Exploring a nanobody interface with a DUF2007 protein

The target is a DUF2007 domain-containing protein from Clostridia: MEWVKLASVRNDLEADLLGGLLDGEGIPVQKKYPRAGQYLKVFLGPVVEVEVWVPVARKEEARRVLEVFLDANPS

The starting binder is a nanobody (VHH) of 118 residues: EVQLVESGGGLVQPGGSLRLSCAASGYTLLDLTLGWYRQAPGKGREFVAAIDRDGGANYADSVKGRFTISRDNSKNTVYLQMNSLRAEDTAVYYCAASLFSDDPPRYWGQGTQVTVSS

Predicted starting complex, target first:
Amino acid sequence: MEWVKLASVRNDLEADLLGGLLDGEGIPVQKKYPRAGQYLKVFLGPVVEVEVWVPVARKEEARRVLEVFLDANPS
Amino acid sequence: EVQLVESGGGLVQPGGSLRLSCAASGYTLLDLTLGWYRQAPGKGREFVAAIDRDGGANYADSVKGRFTISRDNSKNTVYLQMNSLRAEDTAVYYCAASLFSDDPPRYWGQGTQVTVSS
């Protein structure tokens, strides 16, 4: 099973919200923390880059879910 | 809501230089593909340059060698260094953001005027 990065989001909350939408569509999700070494340096806040990865076979479906996620987010 | 705010436009002499900036605001993806388009009076919007999160840049043939796009990934901010400006570069320059590098822009700024007096 090949995986592709769908998106990088700015914290775990955003990643979990997106992941929940993907899971609701039956799309497998992996989270990766590309800046794990810097995570300790910003521990006082919940700000941490999180990559959301999906199977390549589900990439186009996942892109549509991402679009819905972004349109529903309030500023 | 993603908002794109351009700055740095102005009046410049031919052969001069100008640096445009565009900041994305609101909470959004950290890996947007950011770019610049321009529109001269009476013409359609044309592609100028775009840059991926990873620094992969591409340019319209008309600006290669004269313009350089760069980005600050920590702020989703993109810059366009414009050198050797010509009268033909006169246009409103729009910052644009795409969710994916192979897609048309989804978000647009309001534009900043660049005028190159001939």

The site combines a target strand, K5 to V9, with a helical surface where L66 and L70 lie among the charged R63, E67 and D71. Target R10, E14, E49 and the tail ending at S75 complete it. The nanobody meets the strand mainly with its first binding loop, CDR1, and the helix mainly with its third, CDR3.

All structures and binding outcomes here are computational estimates, and none has been measured. Each step mutates the best binder so far, called the reference, and is compared with it. Numbering is sequential along each chain and follows no antibody scheme.

Step 1. What happens with D to I at position 31 in CDR1 and D to S at position 102 in CDR3?

Prediction: The variant comes out far behind the starting design. Binder D31 hydrogen bonds to the backbone of target S8, and D102 forms a salt bridge with target R63. Isoleucine's side chain cannot make that bond and serine has no charge, so either loss could matter. The variant has no reliable placement on the target, leaving its new contacts unknown.

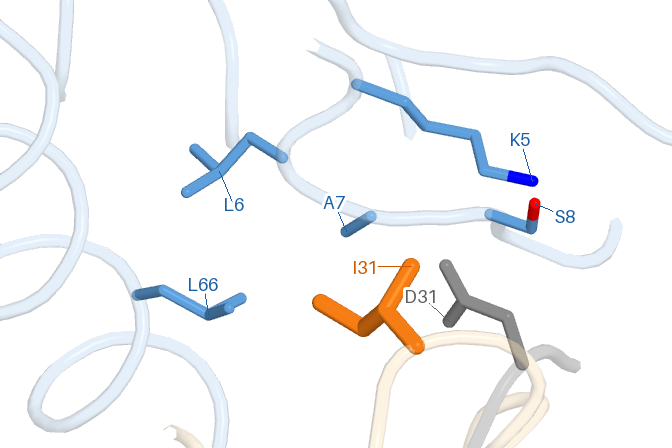
D to I at position 31 near target K5, A7 and S8, with the old side chain gray, the new one orange and target residues blue. Only one of the repeated predictions is pictured each time, with dashes for its possible hydrogen bonds; the discussion ignores those that don't recur across predictions.

Step 2. How about L to K at position 99 and F to L at position 100, both in CDR3?

Prediction: This pair lands far behind, with an uncertain pose. Binder L99 rests against target L70, and F100 against target L6, R63 and L66. Adding a charge and shrinking the ring to a leucine may both suit this largely hydrophobic patch poorly.

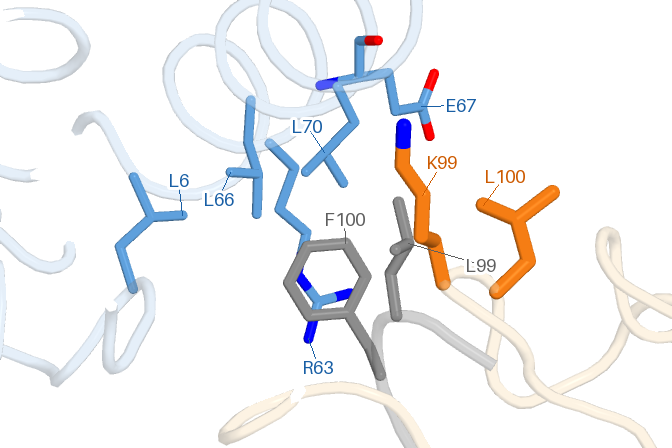
L to K at position 99 and F to L at position 100, overlaid on the reference pose near target L6, L66 and L70.

Step 3. What follows from T to Q at position 28, L to I at position 29 and F to W at position 100?

Prediction: The trio comes out ahead and becomes the reference. In CDR1, T28 only grazes target R10, whereas Q28 pairs backbones with it, hydrogen bonds to target E14 and the N73 backbone, and lies against L70 and S75. Binder residue 29 shifts from target L66 and L70 to A7. In CDR3, W100 sits against the target helix and adds a hydrogen bond to the target L6 backbone, which phenylalanine's ring cannot do without an NH group.

Elsewhere, binder G26 gains a backbone hydrogen bond to target S75, and binder D31 a salt bridge with target K5. The richer polar network plausibly helps, but no single mutation can take the credit.

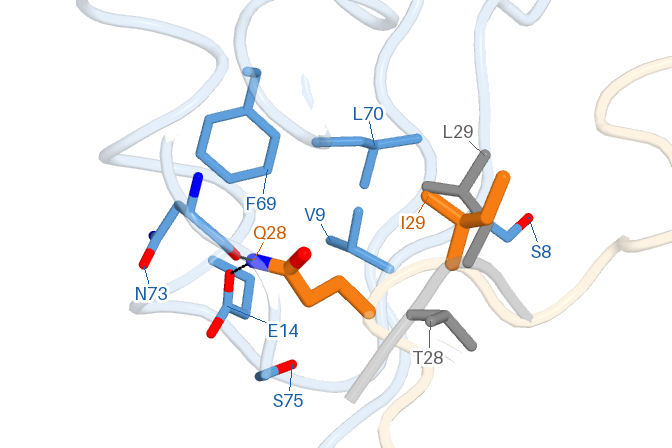
T to Q at position 28 and L to I at position 29, with target E14, L70, N73 and S75.

Step 4. What about Q to T at position 28, I to L at position 29 and W to Y at position 100?

Prediction: The design falls behind, and its docking is uncertain. CDR1 returns to its starting sequence, giving up the glutamine's reach toward target E14 and N73. Tyrosine keeps position 100 aromatic, but its donor group sits differently from tryptophan's and may miss the target L6 backbone.

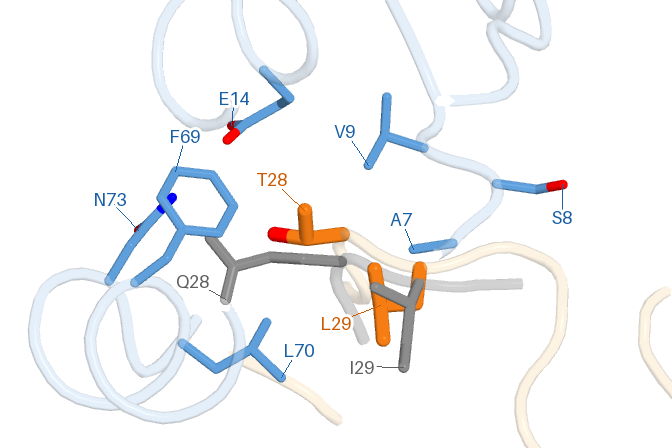
Q to T at position 28 and I to L at position 29, beside target A7, E14 and N73.

Step 5. How does the binder fare with Y to Q at position 27 in CDR1 and R to I at position 53 in CDR2?

Prediction: It comes out far ahead, and both mutations carry forward. Binder Y27 has a backbone hydrogen bond to target R10, which Q27 only brushes. Binder R53 forms a salt bridge with target E49 but also sits near the positive target R35, while I53 makes no lasting contact. Relief of that repulsion may outweigh the lost bonds, though the contacts do not readily explain so large a gain.

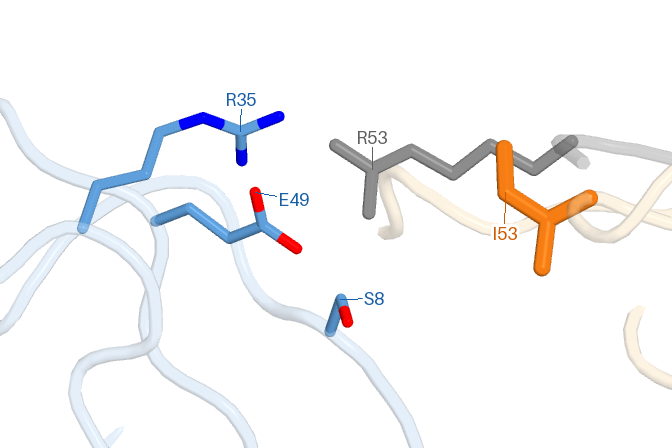
R to I at position 53, with target S8, R35 and E49.

Step 6. What does Y to Q at position 107 in CDR3 do?

Prediction: This lone mutation puts the design far behind, without a dependable pose. Binder Y107 hardly reaches target L70, so direct contacts do not explain the result. Its ring might instead support the shape of CDR3.

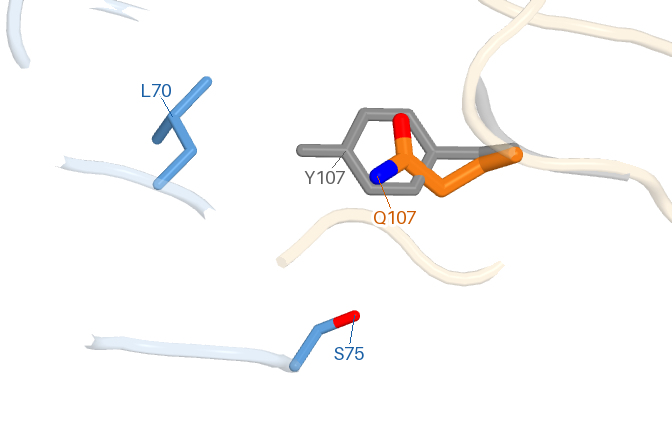
Y to Q at position 107, overlaid on the reference pose near target L70 and S75.

Step 7. What comes of Q to Y at position 28, I to H at position 29 and W to F at position 100?

Prediction: The combination finishes far behind and cannot be placed reliably. In this reference, binder Q28 lies against target R10 and L70, and binder I29 against target A7 and L70. Rigid rings may fit poorly there, and phenylalanine lacks the donor that W100 offers target L6.

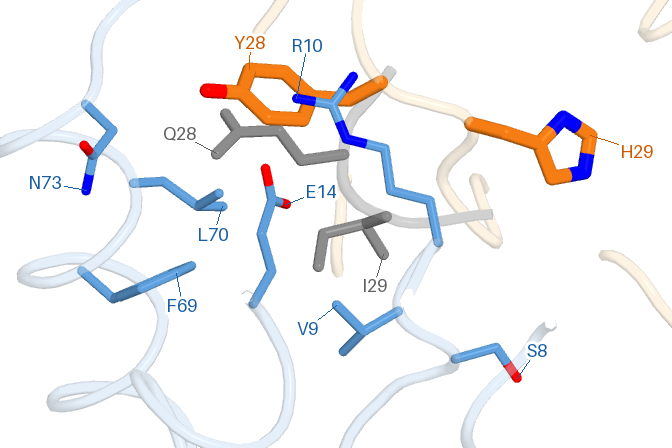
Q to Y at position 28 and I to H at position 29, overlaid on the reference pose near target R10, E14 and L70.

Step 8. What if the mutations are Q to Y at position 27, Q to I at position 28 and R to A at position 106?

Prediction: The variant trails far behind, its pose unresolved. Binder R106 in CDR3 leans on target L70 and pairs with target D71, and alanine has neither the length nor the charge for that. Position 28 also loses its polar tip near target R10 as tyrosine returns next door, so the cause cannot be isolated.

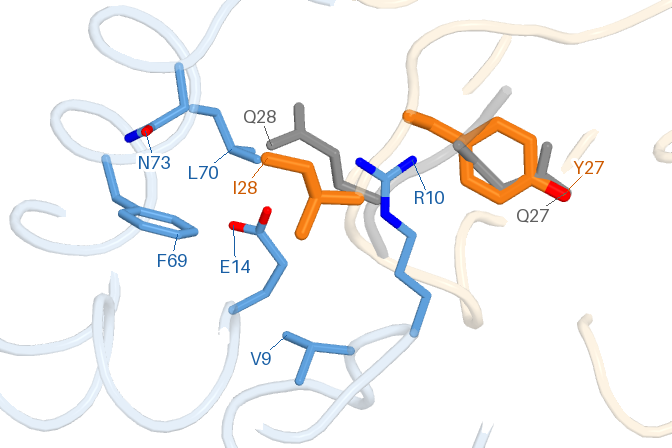
Q to Y at position 27 and Q to I at position 28, with target R10, E14 and L70.

Step 9. Where do Q to Y at position 27 and I to Q at position 29 leave the design?

Prediction: They leave it far behind, with no trustworthy arrangement on the target. Binder Q27 is at the fringe by target R10, but I29 touches the nonpolar target A7 and L70. An amide there might shed water without finding a bonding partner, although the tyrosine may contribute too.

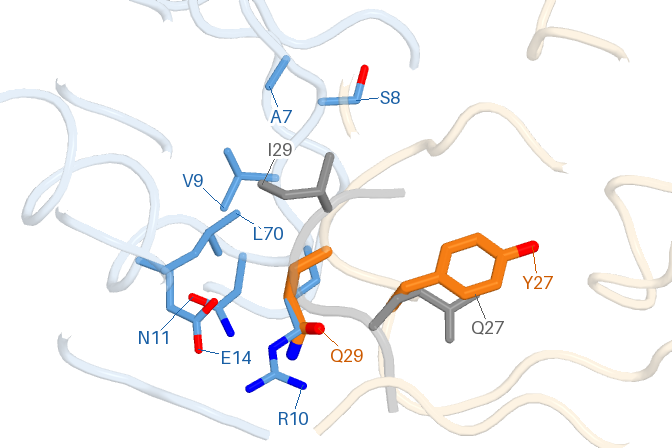
Q to Y at position 27 and I to Q at position 29, overlaid on the reference pose near target A7, R10 and L70.

Step 10. What about I to M at position 29, L to R at position 30 and R to Y at position 106?

Prediction: This set comes out far behind, and its placement is unclear. Binder L30 pairs backbones with target S8 and nestles among target S8, V9, R10 and E49. Arginine there could be repelled by R10, despite the nearby E49. Meanwhile, tyrosine cannot keep the salt bridge to target D71, and methionine changes the shape offered to target A7 and L70.

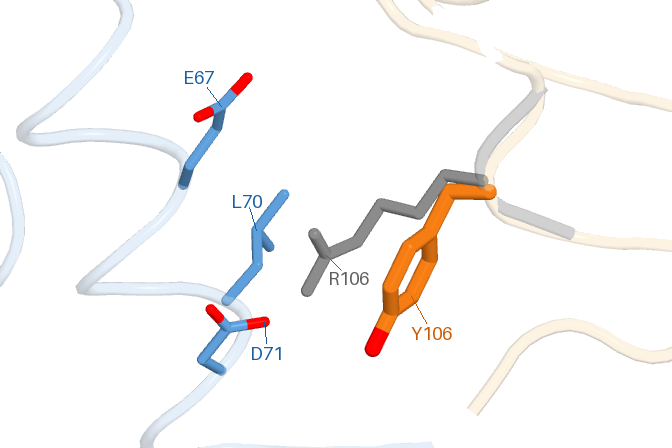
R to Y at position 106, overlaid on the reference pose near target E67, L70 and D71.

Step 11. How do Q to K at position 28 and L to D at position 30 compare?

Prediction: Together they drop far behind, yielding no credible pose. Both CDR1 positions make backbone bonds, to target R10 and S8 respectively. Lysine brings a positive charge toward target R10 and aspartate a negative one toward target E49, which may disturb that pairing.

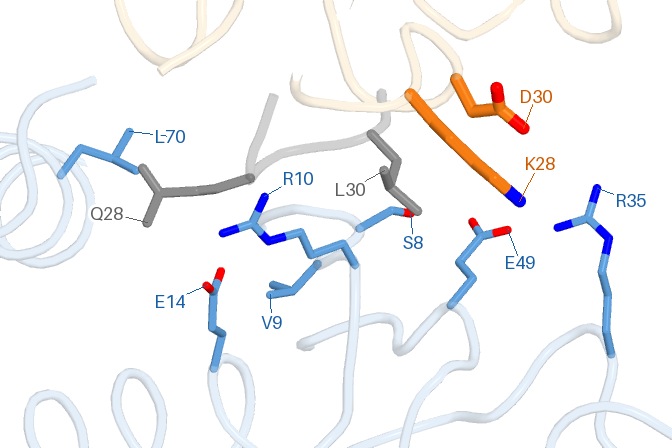
Q to K at position 28 and L to D at position 30, overlaid on the reference pose near target S8, R10 and E49.

Step 12. What happens with L to S at position 30, D to T at position 31 and W to N at position 100?

Prediction: The result is far behind, with the docking in doubt. Smaller polar residues replace the leucine on the target strand and the tryptophan on the helix, and the charge facing target K5 disappears. Both halves of the interface probably suffer.

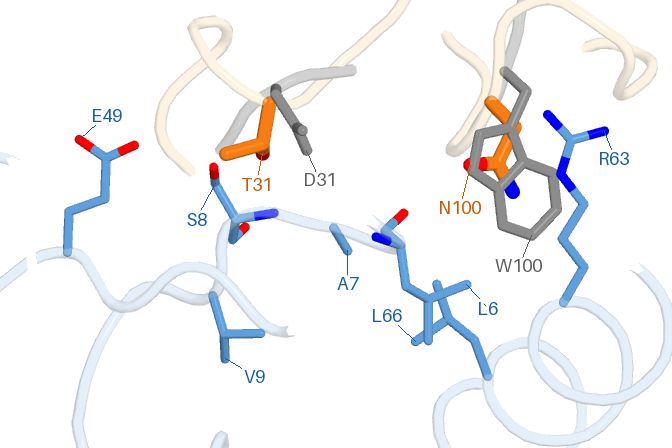
D to T at position 31 and W to N at position 100, overlaid on the reference pose near target L6, S8, R63 and L66.

Step 13. What is the effect of D to S at position 103 in CDR3?

Prediction: The design moves ahead and becomes the reference. Binder D103 sits close to target E67, negative beside negative, whereas the neutral S103 just skims target R63. With no new bond at this position, removing repulsion is the likely benefit.

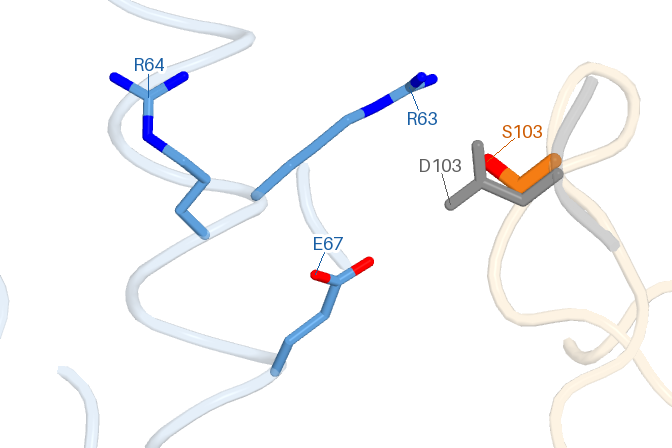
D to S at position 103, with target R63, R64 and E67.

Step 14. How does L to Y at position 99 fare?

Prediction: It ends up far behind, with no settled pose. Binder L99 makes a leucine-to-leucine contact with target L70. Tyrosine's longer, flat side chain and polar tip may not fit the same space.

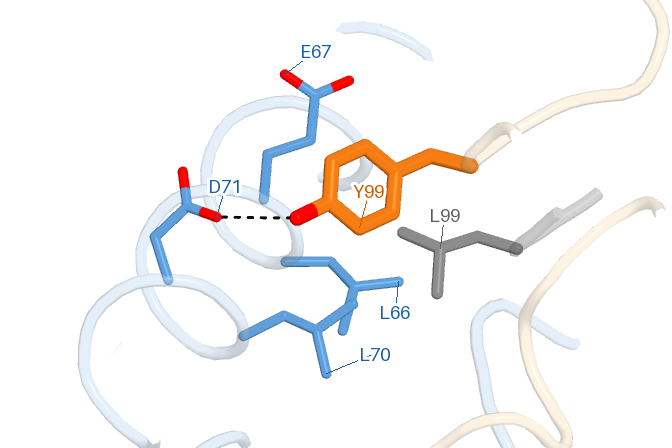
L to Y at position 99, beside target L66, E67, L70 and D71.

Step 15. What follows from W to F at position 100 and R to K at position 106?

Prediction: The pair comes out behind. Binder F100 still touches target L6, R63 and L66, but loses the L6 hydrogen bond and the E67 contact. Binder K106 keeps target L70 and D71 and adds a salt bridge to E67. Binder L99 also reaches E67, while binder I29 leaves target L66. The extra salt bridge apparently does not make up for the losses.

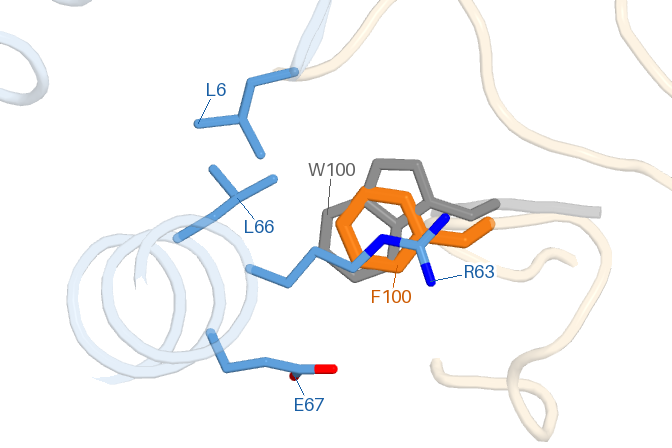
W to F at position 100, with target L6, R63, L66 and E67.

Step 16. What does D to T at position 31 do alone?

Prediction: It puts the design behind. Threonine keeps the hydrogen bond to the target S8 backbone but loses the salt bridge with target K5 and the contact with A7. Although binder Q28 picks up target E14, the result suggests that aspartate's charge adds something beyond hydrogen bonding.

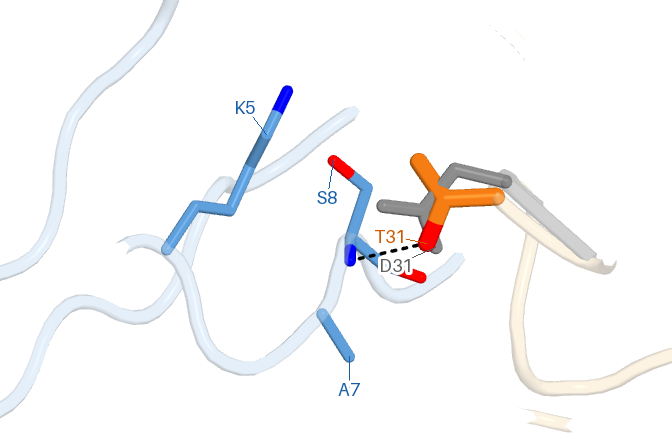
D to T at position 31, with target K5, A7 and S8.

Step 17. What about Q to Y at position 27, Q to T at position 28 and W to F at position 100?

Prediction: These returns to starting residues come out behind. Binder Y27 regains its backbone bond to target R10. T28 keeps its own and touches target E14, but loses target L70, N73 and S75. Binder F100 again lacks the bond to target L6, and binder L99 gains target L66 and E67 as I29 loses L66. The missing bonds to the tail and strand are plausible causes.

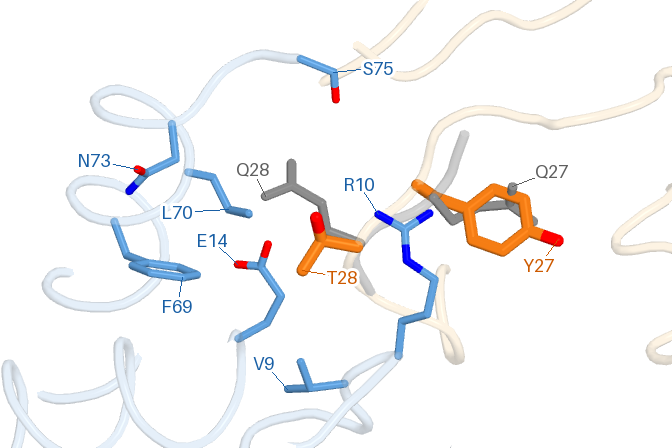
Q to Y at position 27 and Q to T at position 28, with target R10, E14, N73 and S75.

Step 18. What comes of L to G at position 30?

Prediction: The variant falls far behind and has no convincing placement. Glycine could in principle keep the backbone bond to target S8, but it has no side chain to cover target V9, R10 and E49. Lost packing and a floppier loop could both contribute.

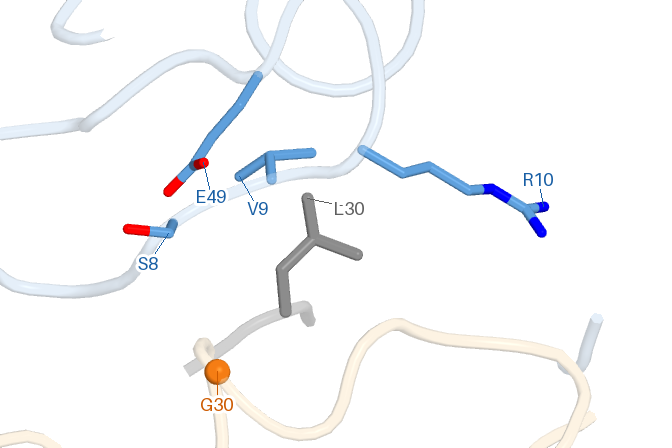
L to G at position 30, overlaid on the reference pose near target S8, V9, R10 and E49.

Step 19. How about I to T at position 29, D to T at position 31 and Y to S at position 107?

Prediction: The design is far behind, its pose uncertain. Binder I29 now touches target A7, L66 and L70, and threonine offers them less hydrophobic surface. The charge facing target K5 and the ring at binder position 107 also go, and earlier single mutations suggest that each matters.

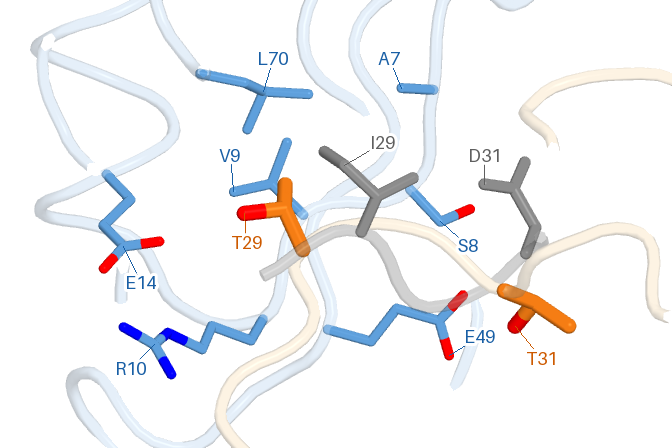
I to T at position 29 and D to T at position 31, overlaid on the reference pose near target A7, S8 and L70.

The best design is the one from step 13, which comes out far ahead of the start in the prediction and has a confidently modelled interface: EVQLVESGGGLVQPGGSLRLSCAASGQQILDLTLGWYRQAPGKGREFVAAIDIDGGANYADSVKGRFTISRDNSKNTVYLQMNSLRAEDTAVYYCAASLWSDSPPRYWGQGTQVTVSS

It carries Q27, Q28, I29, I53, W100 and S103, collected in steps 3, 5 and 13.

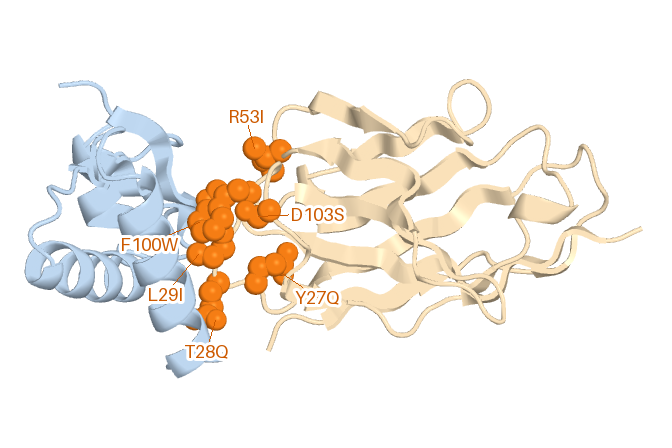
The final complex, with the target pale blue, the binder pale orange and side chains that differ from the start as orange spheres.

Along the target strand, the predictions favor a CDR1 that pairs backbones with target S8 and R10. They prefer glutamine at binder position 28 to reach the tail, aliphatic side chains at 29 and 30, and aspartate at 31 facing target K5. On the helix, they favor leucine at binder position 99, tryptophan at 100 with its bond to target L6, aspartate at 102 opposite target R63, and arginine at 106 opposite target D71. Single mutations support the choices at 30, 31 and 99, along with tyrosine at 107, while the others rest on combined changes.

At the rim, the predictions favor neutral residues where like charges would meet, as at binder position 103 and possibly 53. They disfavor putting charged or small polar residues into the hydrophobic contacts, stripping the side chain from position 30 or placing tyrosine at 99. They also caution against treating a residue such as binder Y107 as dispensable because it makes little contact.